The target is a flavodoxin from Actinomycetota.

Target sequence: MTAVSALEVTSADVLGAAGYLLATPANLGYMSGALKHAFDTTYNDALNATRGRPYGVLVHGESDTEGALLGIRKIVAGLAWRAVAEPVSVIGSVEGRLDDCRELGAVVAASTLGY

Starting binder: MVRIGHISPDPSSPTASELARPSNEDEQRALERILLERYEEARRAGDSDRVLAILIEFAAIRYDRRR

A model of the two together, with the target as the first chain:
């Protein structure tokens, strides 16, 4: 898995990936401005070229993460990416959530292999 | 920080997660304990970028569970 900062991601990075793990803090209940920027700058090039690609979502906040999840869902619905697992939303401590994080990564990776 | 992963096998290029891959359950638990300590330090410092990076490390942990 190759990780790219949202501020540095390009359309080539998006077009070249077989699947996506989207990770963002829930800043004030919304996705980071960096992730939104990545979508804004790559959306038109990815549209119709990445349909059906698998993705997963990892969000961390100290309270409410629902706004970030909703915002991501709306954008990826327009791109027609395929949700391969429930988002992993971690509020506060990750203790007790380690298997959820690991399973999310495994499911996305497996889905890029055609499962 | 936001990570968009290119998840594709590349047998000629190990990832950072492959370099830290535990070989058994005890090594996995030790790695998880270290990452948990770093996670809580980052949370107490309000460093959401580091918190997120550590969550991505948890998502990338792999080990051989076949016996």
């Amino acid at each position: 898995m190759t990780a790219v900062s949202a501020l540095e991601v390009t359309s080539a990075d998006v077009l070249g990936a077989a699947g996506y793990l989207l990770a963002t803090p829930a800043n004030l209940g919304y996705m980071s401005g960096a992730l939104k920027h990545a979508f804004d700058t790559t959306y038109n090039d990815a549209l119709n070229a990445t349909r059906g690609r698998p993705y997963g979502v990892l969000v961390h906040g100290e309270s409410d993460t629902e706004g970030a999840l909703l915002g991501i869902r709306k954008i990826v619905a327009g791109l027609a990416w395929r949700a391969v697992a429930e988002p992993v939303s971690v509020i506060g401590s990750v203790e007790g959530r380690l298997d959820d994080c690991r399973e999310l990564g495994a499911v996305v990776a497996a889905s890029t292999l055609g499962y | 920080m936001v990570r968009i992963g290119h998840i594709s096998p590349d047998p000629s290029s190990p990832t950072a997660s492959e370099l830290a891959r535990p070989s058994n359950e005890d090594e996995q638990r030790a790695l998880e304990r270290i990452l948990l300590e770093r996670y809580e330090e980052a949370r107490r410092a309000g460093d959401s970028d580091r918190v997120l990076a550590i969550l991505i490390e948890f998502a990338a942990i792999r080990y051989d569970r076949r016996r």

Every structure here is a computer model, and every effect on binding is predicted from those models rather than measured.

Trial 1. True or false: changing the binder's Ala16 to Val weakens predicted binding. This loop residue has no known partner, since the starting design, our first incumbent, cannot be reliably placed on the target.

Result: False; predicted binding barely shifts. Val16 finds no consistent contact, and the incumbent stays.

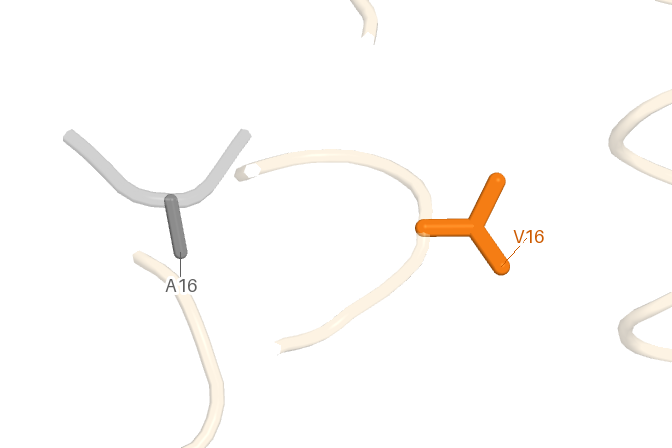
Ala16 to Val, with the old binder laid onto the variant's pose and no target residue near enough to draw; close-ups show old side chains gray, new ones orange and target residues blue. These views use one predicted model apiece and draw its polar contacts as dashes; the description keeps to bonds found in a majority of the models.

Trial 2. Take Val2 to Ala in a loop, Tyr39 to Phe in helix 1 and Ala59 to Glu in helix 2, none with established contacts. Is the set affinity-enhancing, affinity-reducing or affinity-neutral in the model?

Result: Affinity-neutral, as modelled. The pose remains uncertain, and none is kept.

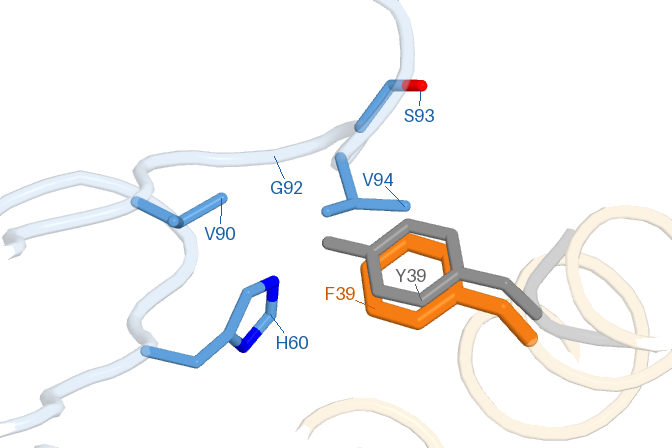
Tyr39 to Phe, with target His60, Val90 and Gly92 to Val94.

Trial 3. Is predicted binding better after Gln28 to Glu, at a helix 1 position with no defined partner?

Result: Not better; the prediction is about unchanged. The added charge does not settle the binder and is dropped.

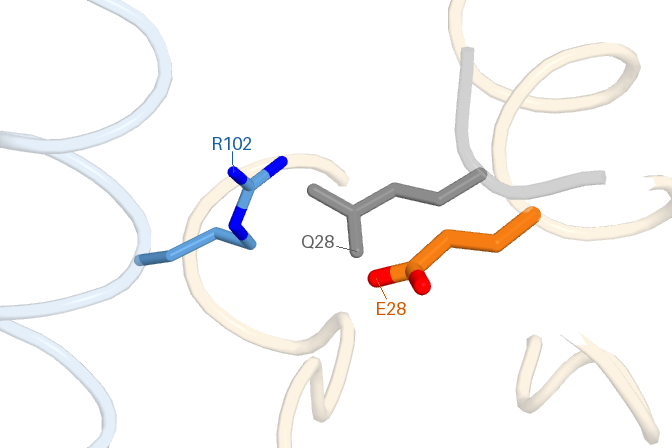
Gln28 to Glu, with target Arg102.

Trial 4. Does Arg62 to Val, in helix 2 and also without known contacts, damage the modelled interface?

Result: No, predicted binding holds. Placement is still unreliable, and the incumbent remains.

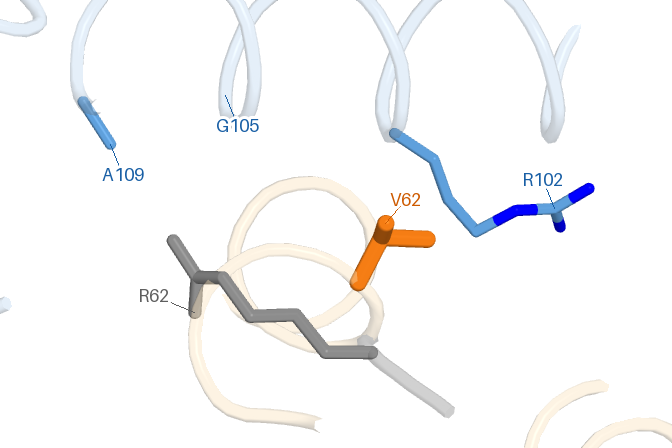
Arg62 to Val, with target Arg102, Gly105 and Ala109.

Trial 5. Could you say whether Glu32 to Pro and Arg43 to Gln in helix 1, with Ala59 to Phe in helix 2, make a favourable change? None has an assignable contact.

Result: No, they are predicted to be unfavourable and are discarded. Proline may disrupt the helix, but three mutations and no dependable pose leave the cause open.

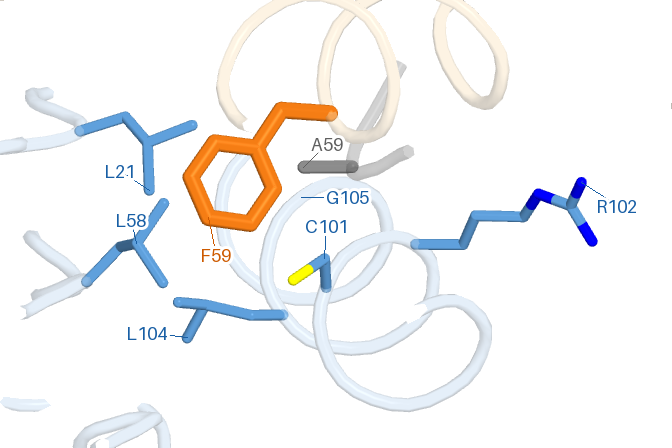
Ala59 to Phe, with target Leu21, Leu58, Cys101, Arg102, Leu104 and Gly105.

Trial 6. Is the Ile7 to Leu variant predicted to be the better binder? The position lies in the binder's strand, its partners unresolved.

Result: No, it is predicted to be comparable. Swapping these similar side chains leaves the pose in doubt, so Ile7 stays.

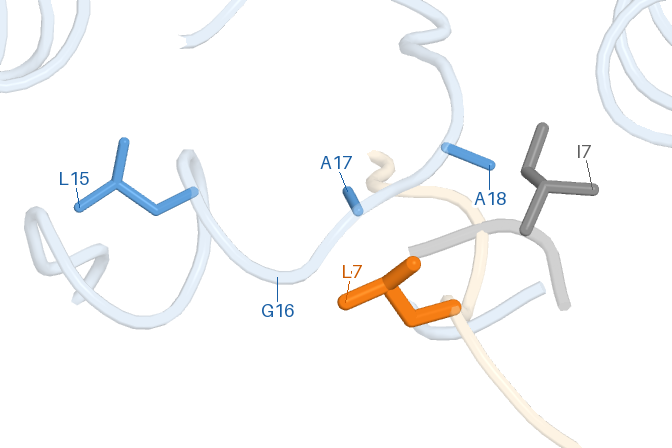
Ile7 to Leu, with the old binder laid onto the variant's pose and target Leu15 to Ala18.

Trial 7. True or false: Leu52 to Ser, in helix 2 of this still unplaced binder, weakens predicted binding.

Result: False, it is predicted to bind more strongly and becomes the incumbent. Ser52 rests against the target's Ala23 and hydrogen-bonds to the target's His60 through both side chain and backbone. A small polar residue probably lets the helix settle where leucine could not.

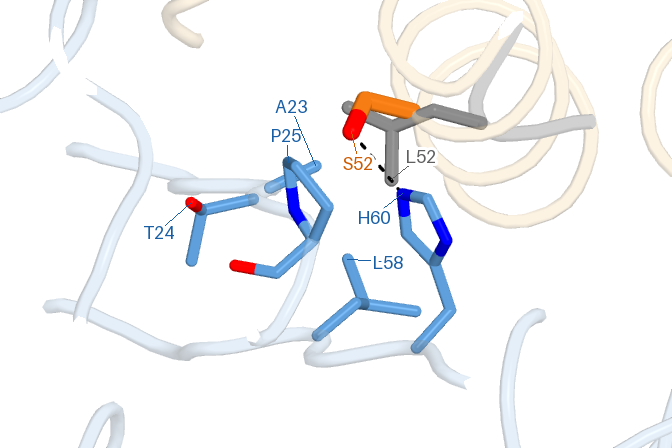
Leu52 to Ser, with target Ala23, Thr24, Pro25, Leu58 and His60.

Trial 8. How would you categorise Met1 to Gly, Val51 to Ile and Phe58 to Leu together? The binder's Met1 has no stable contact; in helix 2, Val51 touches target His60, and Phe58 touches target Val94, Leu98 and Cys101.

Result: Affinity-enhancing, by prediction, and all three carry forward. Gly1 grazes target Pro25, Ile51 keeps His60, and Leu58 keeps Val94 and Leu98. The pose shifts: binder Val2 meets target Thr24 and Ala34, and binder Arg3 pairs backbones with target Ala23. That rearrangement may explain the gain, but no single mutation can claim it.

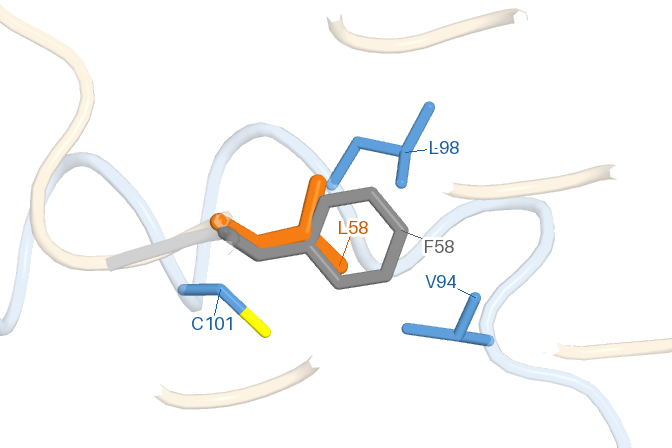
Phe58 to Leu, with target Val94, Leu98 and Cys101.

Trial 9. Is predicted binding better after Leu36 to Ala, Arg43 to Val and Leu58 to Phe? On the target, Leu36 packs against Val94 and Glu95, and Leu58 against Val94 and Leu98. Arg43 forms a salt bridge with target Glu62, lies against Gly92 and Ser93, and hydrogen-bonds to the Gly92 backbone.

Result: No, it is predicted to be worse, and the set is rejected. Phe58 regains target Cys101, but Ala36 only brushes Val94, Val43 has no lasting contact, and the pose moves. Shortening two helix 1 side chains plausibly costs grip, though neither is tested alone.

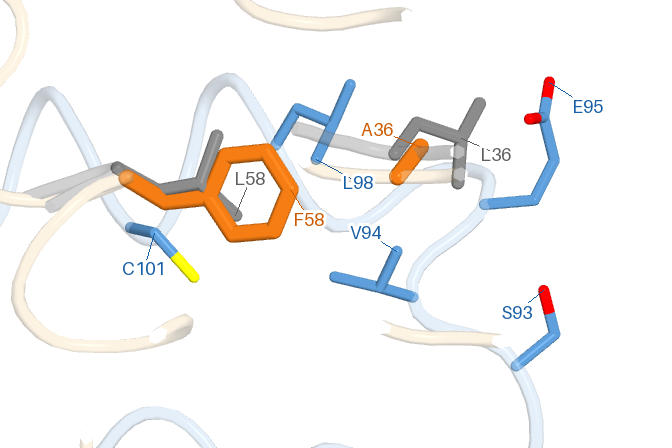
Leu58 to Phe and Leu36 to Ala, with target Ser93, Val94, Glu95, Leu98 and Cys101.

Trial 10. Does Gly5 to Leu damage the modelled interface? This strand glycine shares a backbone hydrogen bond with the target's Leu21.

Result: No, predicted binding improves greatly, giving a new incumbent. Leu5 packs against target Val4, Asp13, Val14 and Tyr20, and bonds to the backbones of Gly19 and Leu21. As the pose shifts, binder Arg3 pairs with target Ala18 and binder Ile4 meets target Tyr20 and Leu21, while binder Val2 leaves target Ala6 and Thr24. Leucine likely supplies hydrophobic packing that glycine cannot, and steadies the pairing of the strands.

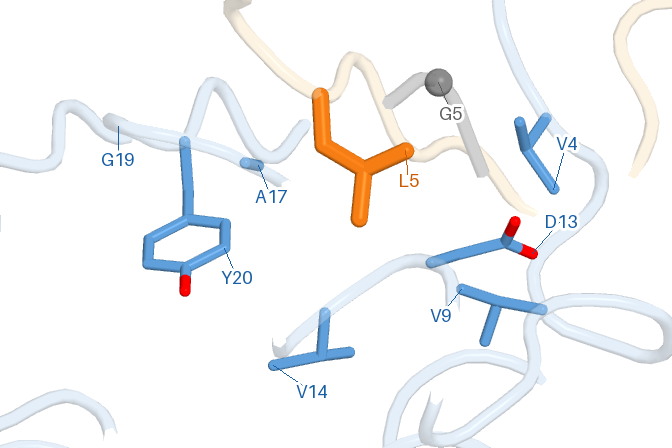
Gly5 to Leu, with the old binder laid onto the variant's pose and target Val4, Val9, Asp13, Val14, Ala17, Gly19 and Tyr20.

Trial 11. Would you call Glu32 to Asn favourable? From helix 1, Glu32 touches target Leu98 and forms a salt bridge with Arg102, but sits near the like charge of Asp99.

Result: No, the prediction is unfavourable, so Glu32 stays. Asn32 keeps Leu98 and hydrogen-bonds to Arg102, while binder Gln28 loses that arginine. The salt bridge seems worth more than relief from the nearby repulsion.

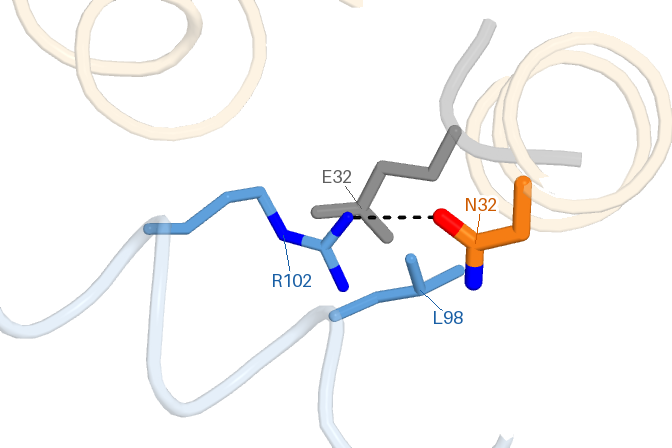
Glu32 to Asn, with target Leu98 and Arg102.

Trial 12. Is a variant with Arg29 to Ile, Glu32 to Asp and Ile56 to Ala predicted to be the better binder? Arg29 and Glu32 form salt bridges with target Asp99 and Arg102 respectively, and Ile56, in helix 2, packs against target Met1, Leu21 and Ala23.

Result: No, it is predicted worse and is set aside. Asp32 preserves its bridge, but Ile29 has no regular partner and Ala56 scarcely reaches Ala23. Binder Ser48 and Ser52 also lose their hydrogen bonds to target His60. Any of these losses could contribute.

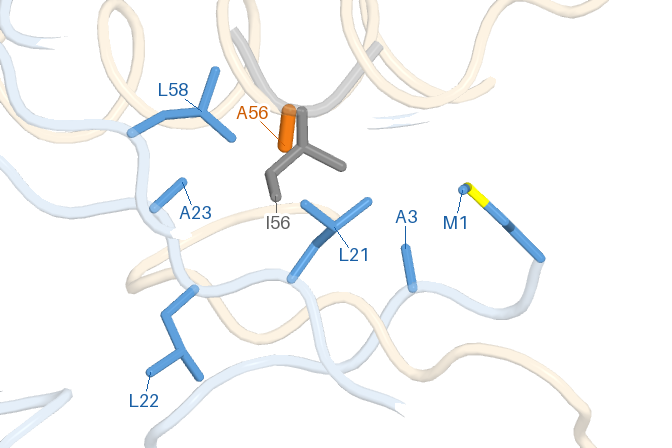
Ile56 to Ala, with target Met1, Ala3, Leu21, Leu22, Ala23 and Leu58.

Trial 13. True or false: Leu36 to Met, where helix 1 leans on target Val94 and Glu95, weakens predicted binding.

Result: False; the prediction hardly moves, and Leu36 is retained. Met36 covers the same two residues, suggesting that either sizeable hydrophobic side chain will serve.

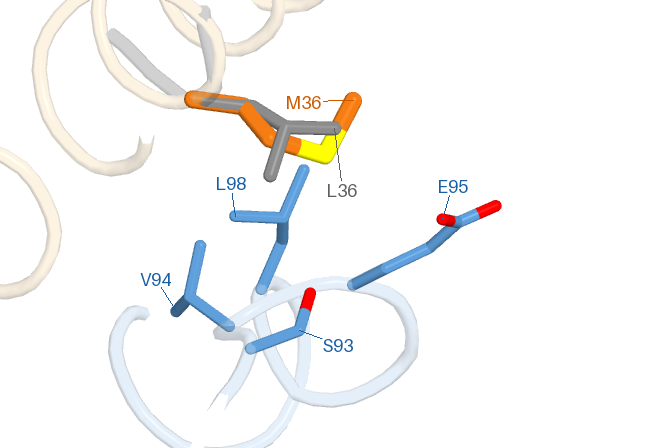
Leu36 to Met, with target Ser93, Val94, Glu95 and Leu98.

Trial 14. Is Ser52 to Asn affinity-enhancing, affinity-reducing or affinity-neutral in the model? The serine touches target Ala23 and hydrogen-bonds to His60.

Result: Strongly affinity-reducing, as computed, so serine stays. Asn52 packs against target Ala23, Thr24 and Pro25 and bonds to the Thr24 backbone, but no longer to His60. Binder Ser48 and Leu55 lose that histidine too, although Tyr39 gains a bond to it. With both leucine and asparagine faring worse, this spot appears to need serine's small size, and perhaps its hydroxyl.

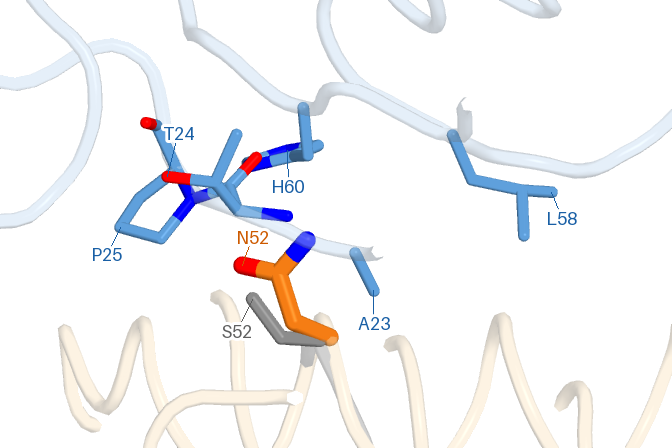
Ser52 to Asn, with target Ala23, Thr24, Pro25, Leu58 and His60.

Trial 15. Is predicted binding better after Glu40 to His? This helix 1 glutamate hydrogen-bonds to target Ser93.

Result: No, it is predicted to be worse and is not kept. His40 merely skims target Glu95, and binder Leu36 and Arg43 lose packing on target Val94 and Ser93 respectively. Giving up a hydrogen bond with no replacement may loosen this stretch.

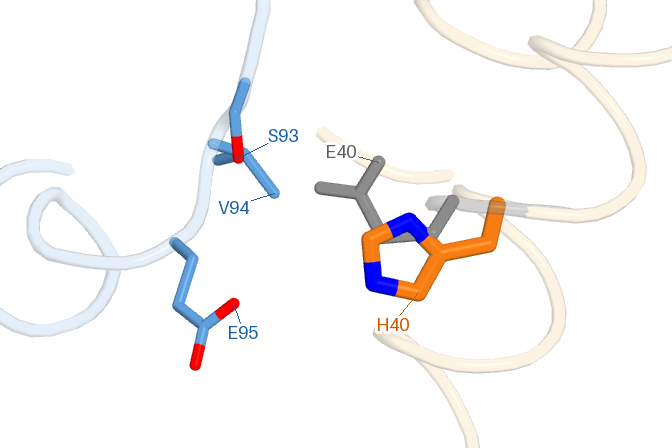
Glu40 to His, with target Ser93, Val94 and Glu95.

Trial 16. Does Glu40 to Tyr, replacing that same partner of target Ser93, damage the modelled interface?

Result: No, binding is expected to hold, though the incumbent stands. Tyr40 hydrogen-bonds to target Glu95 instead. Set beside histidine, this suggests that making a hydrogen bond here matters more than carrying a charge.

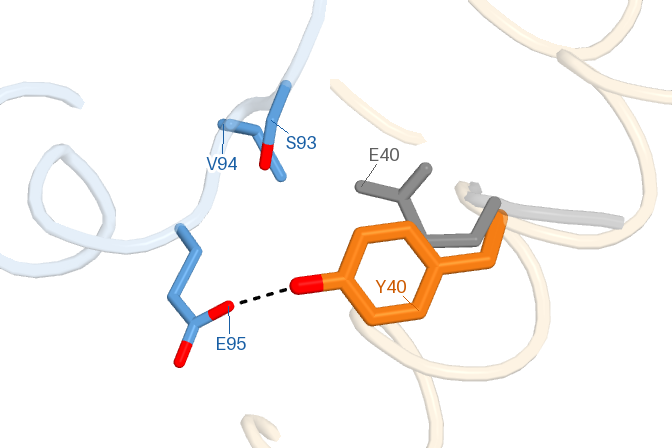
Glu40 to Tyr, with target Ser93, Val94 and Glu95.

Trial 17. Could you say whether Arg62 to Trp is favourable? In helix 2, the arginine makes only glancing contact with target Ala106.

Result: It is predicted to be neither favourable nor harmful, and is not adopted. Trp62 and binder Ile61 now pack against target Arg102, but extra contact at this apparently peripheral site seems to add little.

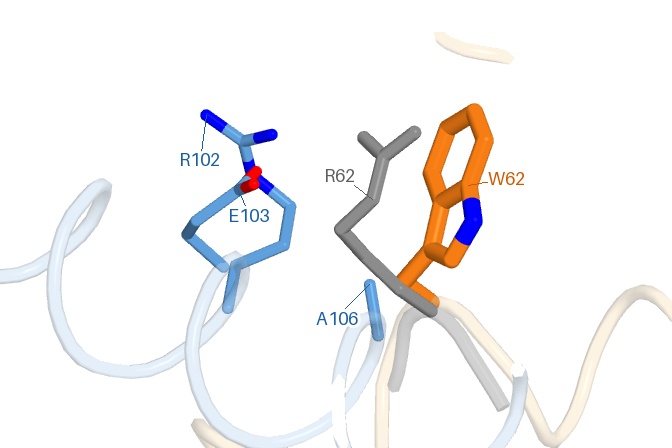
Arg62 to Trp, with target Arg102, Glu103 and Ala106.

Trial 18. Is the Pro9 to Gln variant predicted to be the better binder? Pro9, in the loop after the strand, hydrogen-bonds through its backbone to target Ser5.

Result: No, it is predicted worse, and proline stays. Gln9 keeps that bond, adds one to target Ser32, and packs against Ser32 and Ala34, while binder Tyr39 loses its bond to target Gly92. The contacts do not clearly explain the decline; proline's rigidity may help shape the loop.

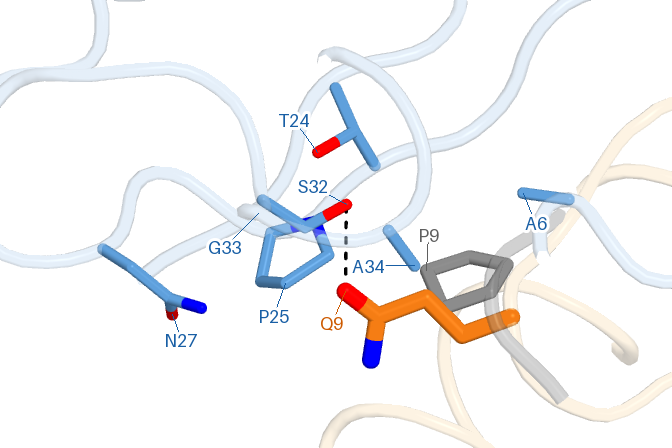
Pro9 to Gln, with target Ala6, Thr24, Pro25, Asn27 and Ser32 to Ala34.

The best design overall is the incumbent from trial 10, carrying Met1 to Gly, Gly5 to Leu, Val51 to Ile, Leu52 to Ser and Phe58 to Leu. It is confidently placed and predicted to bind far better than the start.

Final binder: GVRILHISPDPSSPTASELARPSNEDEQRALERILLERYEEARRAGDSDRISAILIELAAIRYDRRR

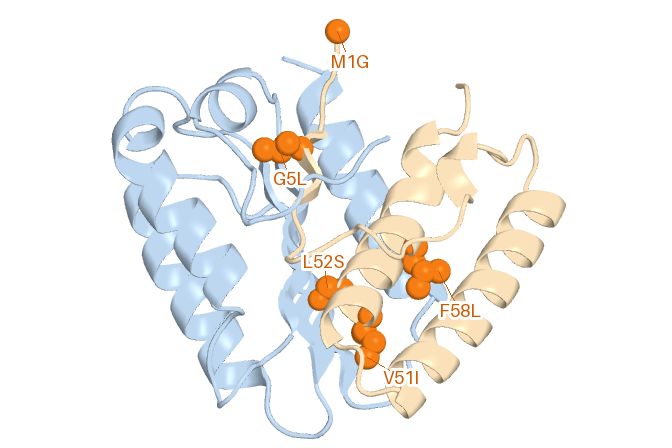
The final complex, with the target pale blue, the binder pale orange and side chains that differ from the start as orange spheres.

So what does this target want? The predictions favour a binder strand that pairs backbones with the target between Ala18 and Ala23, with hydrophobic side chains at binder positions 4, 5 and 7. Leu5, against target Val14 and Tyr20, has the clearest support. In helix 2 they favour a small serine at 52 beside target His60, surrounded by hydrophobic residues at 51, 55, 56 and 58, though none of those is tested alone.

Along helix 1, the models favour an acid at 32 facing target Arg102, leucine or methionine at 36 against target Val94, and a hydrogen-bonding glutamate or tyrosine at 40. Binder Arg29 and Arg43 complement target Asp99 and Glu62, although their value is inferred only from combined mutations.

The predictions argue against glycine at binder position 5, leucine or asparagine at 52, asparagine at 32, histidine at 40 and glutamine at 9, and against the combinations that trim side chains resting on the target. New contacts alone, as at positions 9 and 62, do not ensure stronger predicted binding.